Client: A tryptophan sits in a loop of this target, a phage tail protein from Enterobacteriaceae, and I have a nanobody to try against it.

Target sequence: MNYVYSAKNNVFFPVILLDSYKAAGWDTSDVVPVEESVQVEFTTYKKGKICTPGADGMPAWGDVPIVTPPHGDGDAVSPESLAL

Starting nanobody: DVQLVESGGGLVQAGGSLRVSCAASGRTSSIKAMGWFRQAPGKEREFVAAIDLIVGQPYYADSVKGRFTISRDSAKNTVYLQMNSLKPEDTAVYYCAALRRYLPGGAFVEEYYDYWGQGTQVTVSS

Co-folded model of the target and the binder:
């Protein structure tokens, strides 16, 4: 299964589900194809690191923030309609 | 105001399988990710697996990838950890944890989890 990466969302979408995410309201305009090995690397634990968008629009490793992260709210579209 | 209750722990032979569950209750609409951490006696608590409840993206520790599968019941605010091919080194107390904010790429960062369960013991005999 092939993946795309969205730097804007910092998310890997399976290619076969991409149209479903678009229909659910996700902004998928910036997605780029990535090799499966890249998706595997950046969804596997790495001590002291967090996956962040790189300057080239690809995933990169960043450091865990030193300060308490800001709380987000619940504005994101629910993925329950996107059965896997 | 959110409670997490683990279940499904127990004793299992090496090579066997076990499924643990975590049910969230209370103000669950604020939960954006849930995951599992584990702690063996005398060791630091370590990340096992997590799932983003917005996108459904799973994350795994390298030591469990290919053997463990995290999934969710979208209707019940419940996540499951299916543990296959269990090894004695998987023996630990498994803690469920939940995160209130959407933090892609950070679902495995222990410091961001707001809620923790009491733990369920998993023991893998040789």
């Amino acid at each position: 299964m092939n993946y795309v990466y969205s730097a804007k969302n910092n998310v890997f979408f399976p290619v076969i589900l991409l149209d479903s995410y678009k229909a659910a309201g996700w902004d998928t305009s910036d997605v780029v194809p990535v090799e499966e090995s890249v998706q595997v690397e950046f969804t596997t634990y790495k001590k002291g690191k967090i996956c962040t968008p790189g300057a080239d629009g690809m995933p990169a490793w960043g450091d865990v923030p030193i300060v308490t992260p800001p709380h987000g709210d619940g504005d994101a579209v629910s993925p329950e309609s996107l059965a896997l | 105001d959110v409670q997490l209750v683990e279940s499904g722990g127990g004793l299992v032979q090496a090579g066997g399988s076990l499924r643990v569950s975590c049910a969230a209750s209370g103000r669950t609409s604020s939960i954006k990710a849930m995951g599992w951490f584990r702690q063996a006696p005398g060791k630091e608590r370590e990340f096992v697996a997590a799932i983003d409840l917005i996108v459904g993206q799973p994350y795994y520790a390298d030591s469990v990838k290919g053997r463990f599968t995290i999934s969710r019941d979208s209707a019940k605010n419940t996540v499951y950890l299916q543990m296959n091919s269990l090894k004695p080194e998987d023996t630990a107390v498994y803690y469920c944890a939940a995160l209130r904010r959407y933090l892609p790429g950070g679902a495995f960062v222990e410091e961001y989890y707001d809620y923790w369960g009491q733990g369920t013991q998993v023991t893998v005999s040789s």

Consultant: That ring offers a broad surface to pack against, though the starting nanobody has no reliable docking position. All the structures and binding outcomes here are computed, not measured. Numbering runs sequentially along each chain, without an antibody scheme. Each variant is built on and compared with the reference, the best design so far.

Client: What happens with G56→E in the nanobody's CDR2, plus F108→R and Y112→R in CDR3?

Consultant: With no settled pose, these residues have no known partners. The combination is predicted to diminish binding. The variant finds no dependable pose either, so contacts cannot explain the decline.

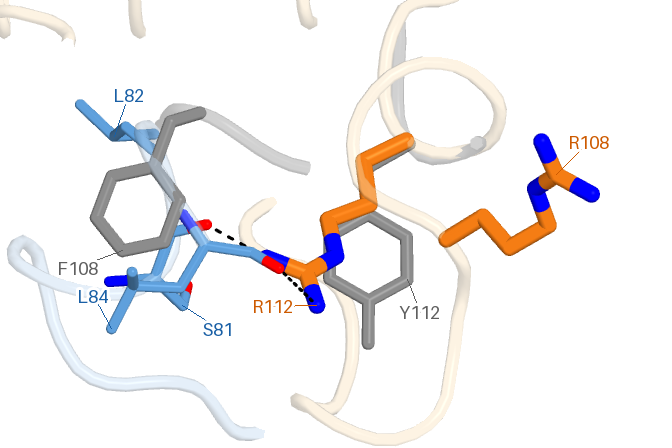
Y112→R and F108→R near target S81, L82 and L84, with the old binder laid onto the new pose, old side chains in gray, new ones in orange and target residues in blue. The close-ups each come from a single predicted structure, whose polar contacts are dashed; the description keeps to bonds found in a majority of the models.

Client: And P104→R in CDR3?

Consultant: The proline likewise has no defined contacts. This mutation is predicted to boost binding, and the variant becomes the reference. A pose emerges in which R104 hydrogen-bonds to the backbone of target N9 and packs against target V11 and W26. Arginine probably suits this spot because its long stem can lie along nonpolar groups while its tip donates hydrogen bonds.

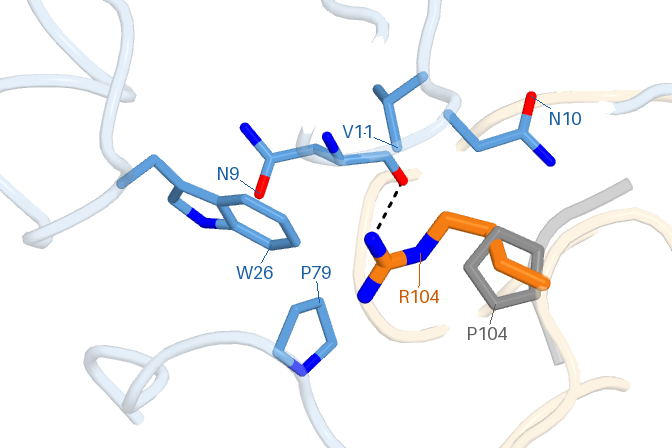
P104→R with target N9, N10, V11, W26 and P79.

Client: How does Y112→E fare?

Consultant: This CDR3 tyrosine rests against target T68. Glutamate is predicted to diminish binding sharply, and the pose becomes uncertain. A charged side chain is probably a poor substitute for the ring's packing surface.

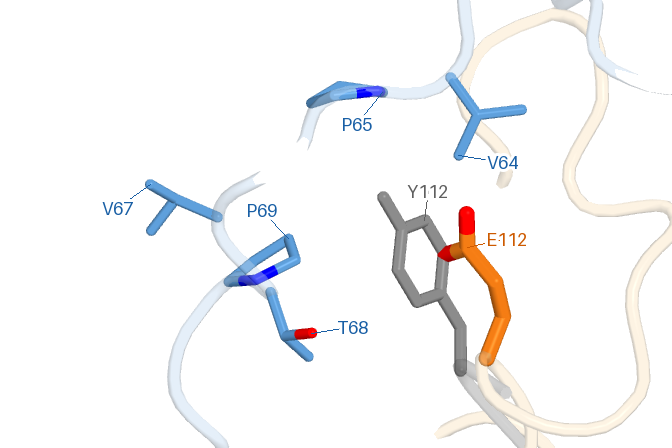
Y112→E laid onto the earlier pose, with target V64, P65, V67, T68 and P69.

Client: What about G105→S, also in CDR3?

Consultant: The glycine just grazes target I50 and C51, which lie in a strand. Serine is predicted to diminish binding greatly. No reliable pose remains, suggesting that even a small side chain crowds the strand, or that the loop needs a backbone shape that glycine adopts most easily.

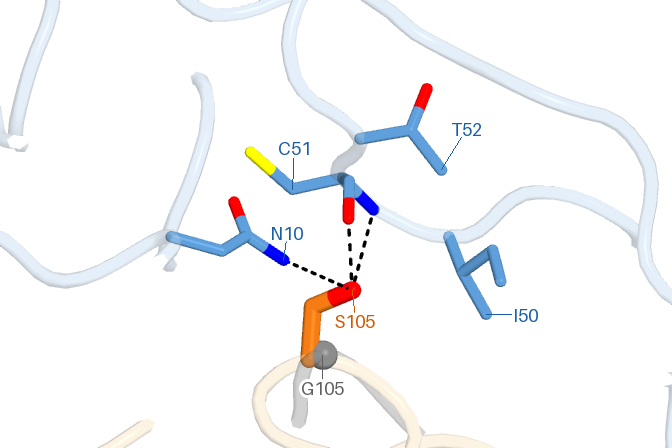
G105→S with target N10, I50, C51 and T52.

Client: Suppose Y59→H in CDR2 comes with R101→L and Y102→G in CDR3.

Consultant: Y59 packs against target T43. R101 lies against target T68 and H71 and hydrogen-bonds to the histidine, while Y102 has no consistent partner. Together the mutations are predicted to diminish binding severely. The docking is no longer dependable, perhaps because two contact points change at once, but no single mutation can be blamed.

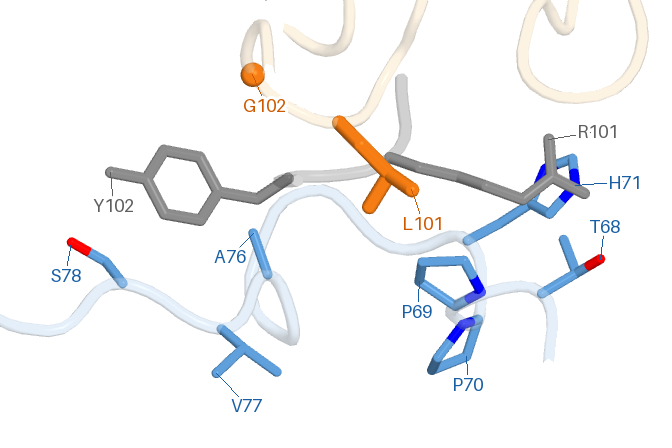
R101→L and Y102→G laid onto the earlier pose, with target T68, P69, P70, H71 and S78.

Client: What does Y102→Q do alone?

Consultant: It replaces that tyrosine with no lasting target contact, and is predicted to diminish binding. The nanobody shifts so that Q102 meets target W26. Its I54 and V55 gain packing against target S78 and Y21 respectively, and its Q57 hydrogen-bonds to target Q39. However, R104 loses its bond to the target's N9 backbone, and the new contacts apparently do not make up for the rearrangement.

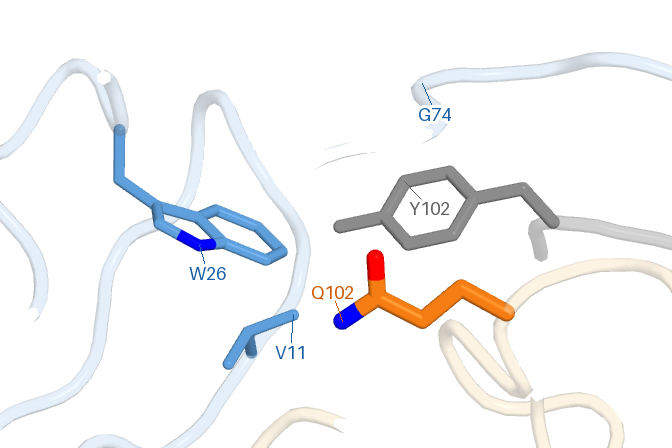
Y102→Q with target V11, W26 and G74, the old binder laid onto the new pose.

Client: How about Q57→F in CDR2?

Consultant: The glutamine sits against target T43. Phenylalanine is predicted to diminish binding by a wide margin, leaving no convincing pose. A rigid, nonpolar ring may not fit where a flexible, polar side chain does.

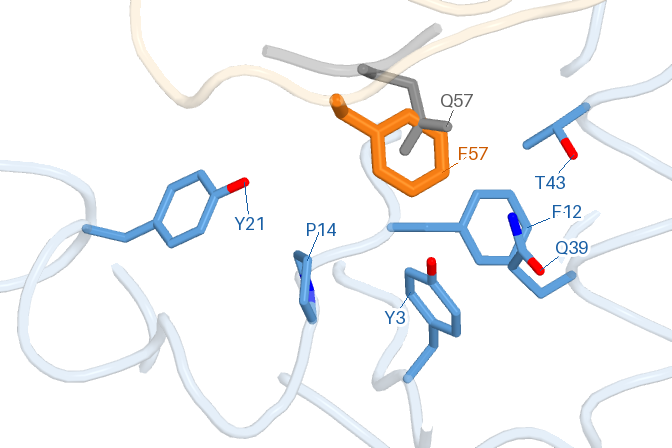
Q57→F with target F12, P14, Y21, Q39 and T43.

Client: Take S29→T in CDR1, with G106→H and V109→Y in CDR3.

Consultant: S29 has no regular contact, G106 brushes target I50, and V109 packs against target V64. This set is predicted to diminish binding. The pose is uncertain, and the two larger CDR3 side chains may crowd the target, though their effects cannot be separated from that of the CDR1 mutation.

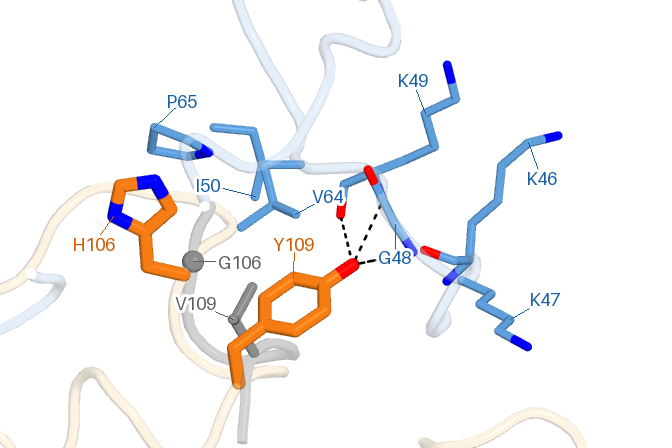
V109→Y and G106→H with target K47, G48, K49, I50, V64 and P65.

Client: And Y102→L?

Consultant: Again the tyrosine starts without a steady partner. Leucine is predicted to diminish binding steeply, and no trustworthy pose survives. The contacts do not explain this, but since glutamine also falls short, the ring may help shape CDR3.

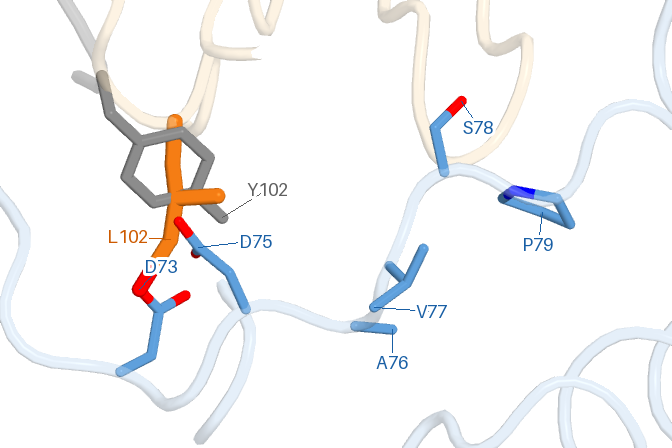
Y102→L with target D73, D75, A76, V77, S78 and P79.

Client: What if R101→S, Y102→I and L103→I come together?

Consultant: In this CDR3 stretch, R101 touches target T68 and hydrogen-bonds to H71, Y102 has no fixed partner, and L103 rests on target P69. The trio is predicted to diminish binding. In a shifted pose, S101 hydrogen-bonds to the backbone of target P70, I102 meets target D73, and I103 keeps the P69 contact. The nanobody's I54 also reaches target A76. Losing the arginine's reach or the tyrosine's ring could outweigh these gains.

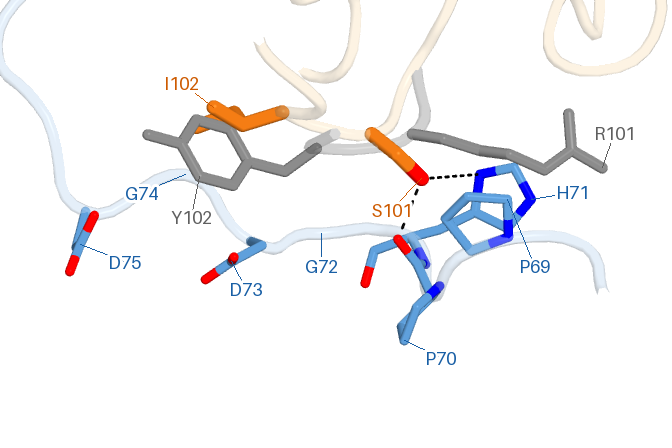
R101→S and Y102→I with target P70, H71, G72, D73 and G74.

Client: Where does P58→K in CDR2 lead?

Consultant: The proline only skims target T43. Lysine is predicted to boost binding, so this variant, which keeps R104, is the new reference. K58 itself still hardly touches T43, but the nanobody's framework K65 gains a hydrogen bond to the backbone of target V40. The benefit is probably indirect, with removal of proline letting the neighboring backbone settle differently.

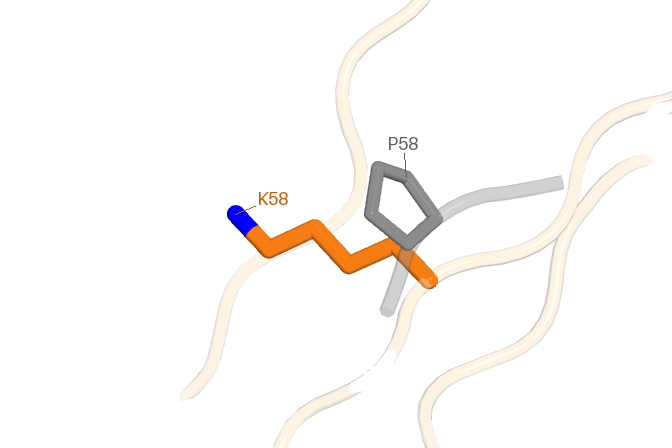
P58→K, with no target residue close enough to be drawn.

Client: What does G105→D give?

Consultant: The glycine now lightly contacts target N10, I50 and C51. Aspartate is predicted to diminish binding drastically. As with serine, the pose becomes unreliable, which points to a position that tolerates an added side chain poorly, whether charged or neutral.

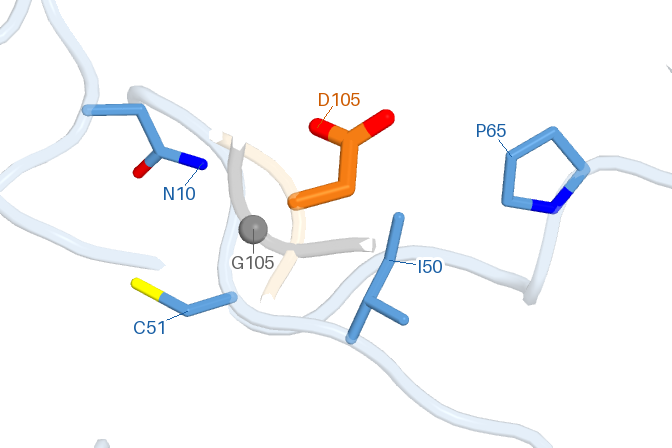
G105→D with target N10, I50, C51 and P65.

Client: And L103→H?

Consultant: In this reference the leucine packs against target P65. The swap is predicted to diminish binding. H103 only grazes target I50 and P65. Its neighbor R104 gains packing against target N9, but loses its backbone hydrogen bond to target N10 and its packing on N10 and V11. The more polar ring seems to seat poorly and disturb the arginine.

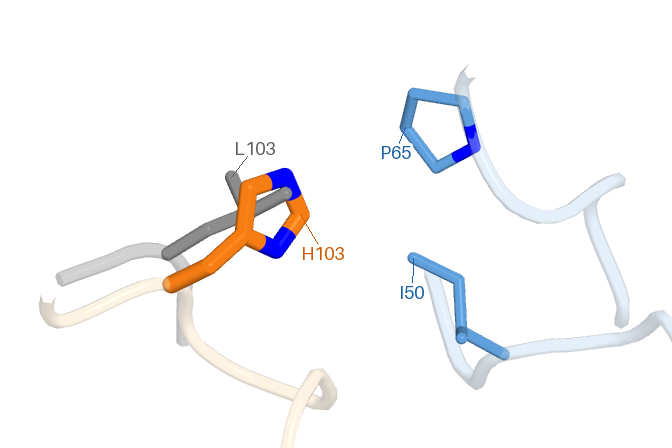
L103→H with target I50 and P65.

Client: How does Y112→G compare?

Consultant: The tyrosine now leans on target V67. Removing its side chain is predicted to diminish binding heavily, and no firm pose is left. Taken with the glutamate result, this suggests that the ring itself is valuable along this largely nonpolar target loop.

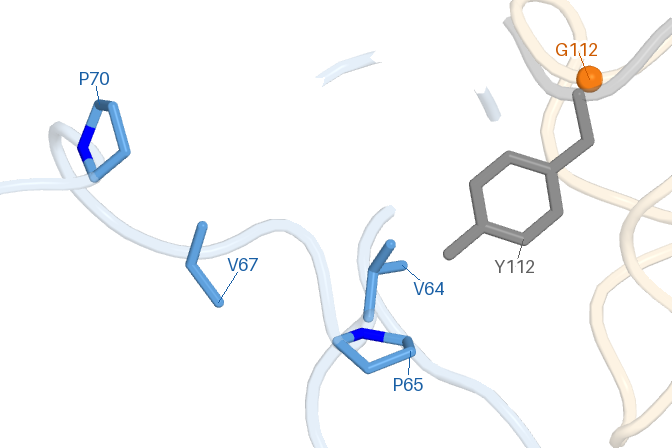
Y112→G with target V64, P65, V67 and P70.

Client: Consider I54→L in CDR2, with A107→G and V109→G in CDR3.

Consultant: I54 packs against target W26, A107 has no stable contact, and V109 lies on target V64. The combination is predicted to boost binding and is carried forward as the reference. The pose shifts, with L54 staying on W26 and both new glycines brushing target Y45. The nanobody's G105 forms a backbone-to-backbone hydrogen bond with target C51, its F108 packs against V64, and its Q57 against target V11.

In exchange, the nanobody loses the packing of K65 on target T44 and of L103 on target P65, along with R104's backbone bond to target N10. The glycines may let CDR3 fit against the strand, but none of the mutations can take individual credit.

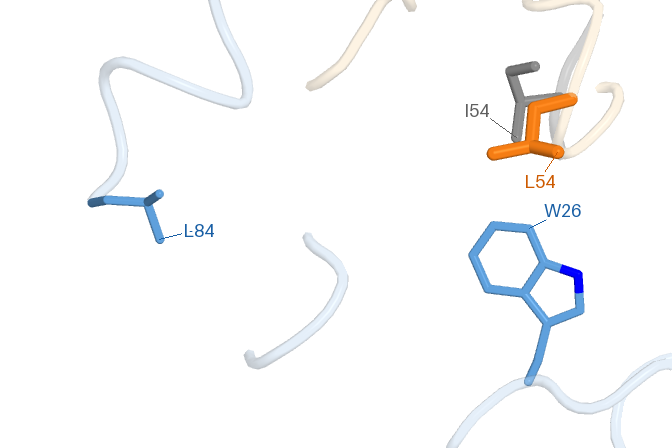
I54→L with target W26 and L84.

Client: What about Y59→K?

Consultant: This CDR2 tyrosine still packs against target T43. Lysine is predicted to diminish binding dramatically, with no dependable pose. A flexible, charged chain probably cannot reproduce the ring's flat contact with the helix.

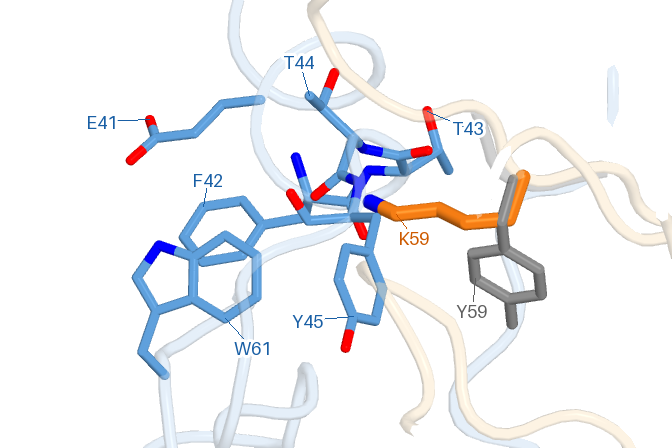
Y59→K laid onto the earlier pose, with target E41, F42, T43, T44 and Y45.

Client: And Q57→F on the present reference?

Consultant: Here the glutamine packs against target V11 and hydrogen-bonds to the backbone of target F12. Once more, phenylalanine is predicted to diminish binding greatly. The pose is again uncertain. Its side chain cannot form that hydrogen bond, and a similar result in the earlier setting suggests that its shape also fits badly.

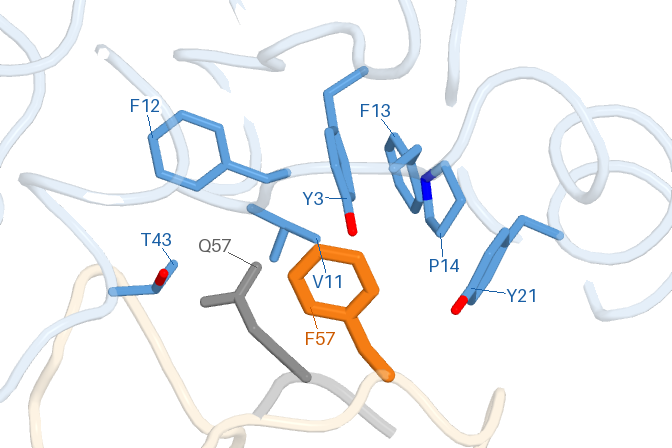
Q57→F with target V11, F12, F13, P14, Y21 and T43.

Client: Which design comes out best overall?

Consultant: The one carrying I54→L, P58→K, P104→R, A107→G and V109→G. Its modelled interface is confident, and it is predicted to bind far better than the start.

Final nanobody: DVQLVESGGGLVQAGGSLRVSCAASGRTSSIKAMGWFRQAPGKEREFVAAIDLLVGQKYYADSVKGRFTISRDSAKNTVYLQMNSLKPEDTAVYYCAALRRYLRGGGFGEEYYDYWGQGTQVTVSS

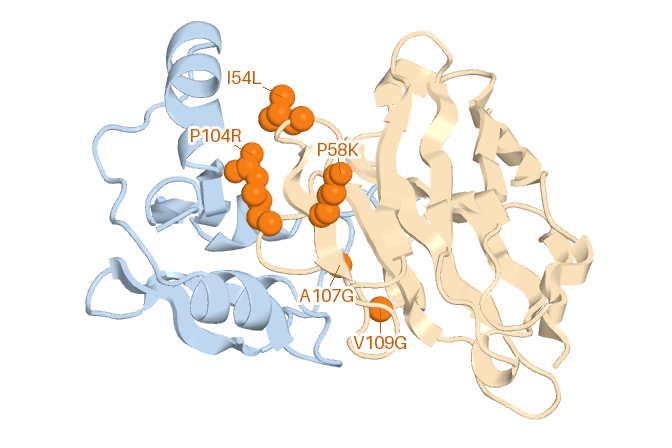
The whole final complex, with the target in pale blue, the binder in pale orange and side chains that differ from the start as orange spheres.

Client: So what does this target want from a binder?

Consultant: The predictions favor nonpolar packing around target V11, Y21 and W26, supplied by the nanobody's L54, V55 and the stem of R104. That arginine also hydrogen-bonds to the backbone of target N9 and forms a salt bridge with target E80. Nearby, the nanobody's R101 and Y102 pack against target P79 and E80 respectively, and its R100 bonds to the backbone of target G74.

They also favor hydrogen bonds to the target's backbone elsewhere: a slim, polar Q57 reaches target F12, and G105 pairs with target C51. The framework contributes too, with Y60 pairing with target T43 and Y45, and K65 reaching target V40. Aromatic rings suit the nanobody's Y59 on target T43, F47 on target Y45, and F108 and Y112 on target V64.

On the nanobody, the predictions argue against adding a side chain at 105, putting phenylalanine at 57 or histidine at 103, and giving up the tyrosines at 59, 102 or 112.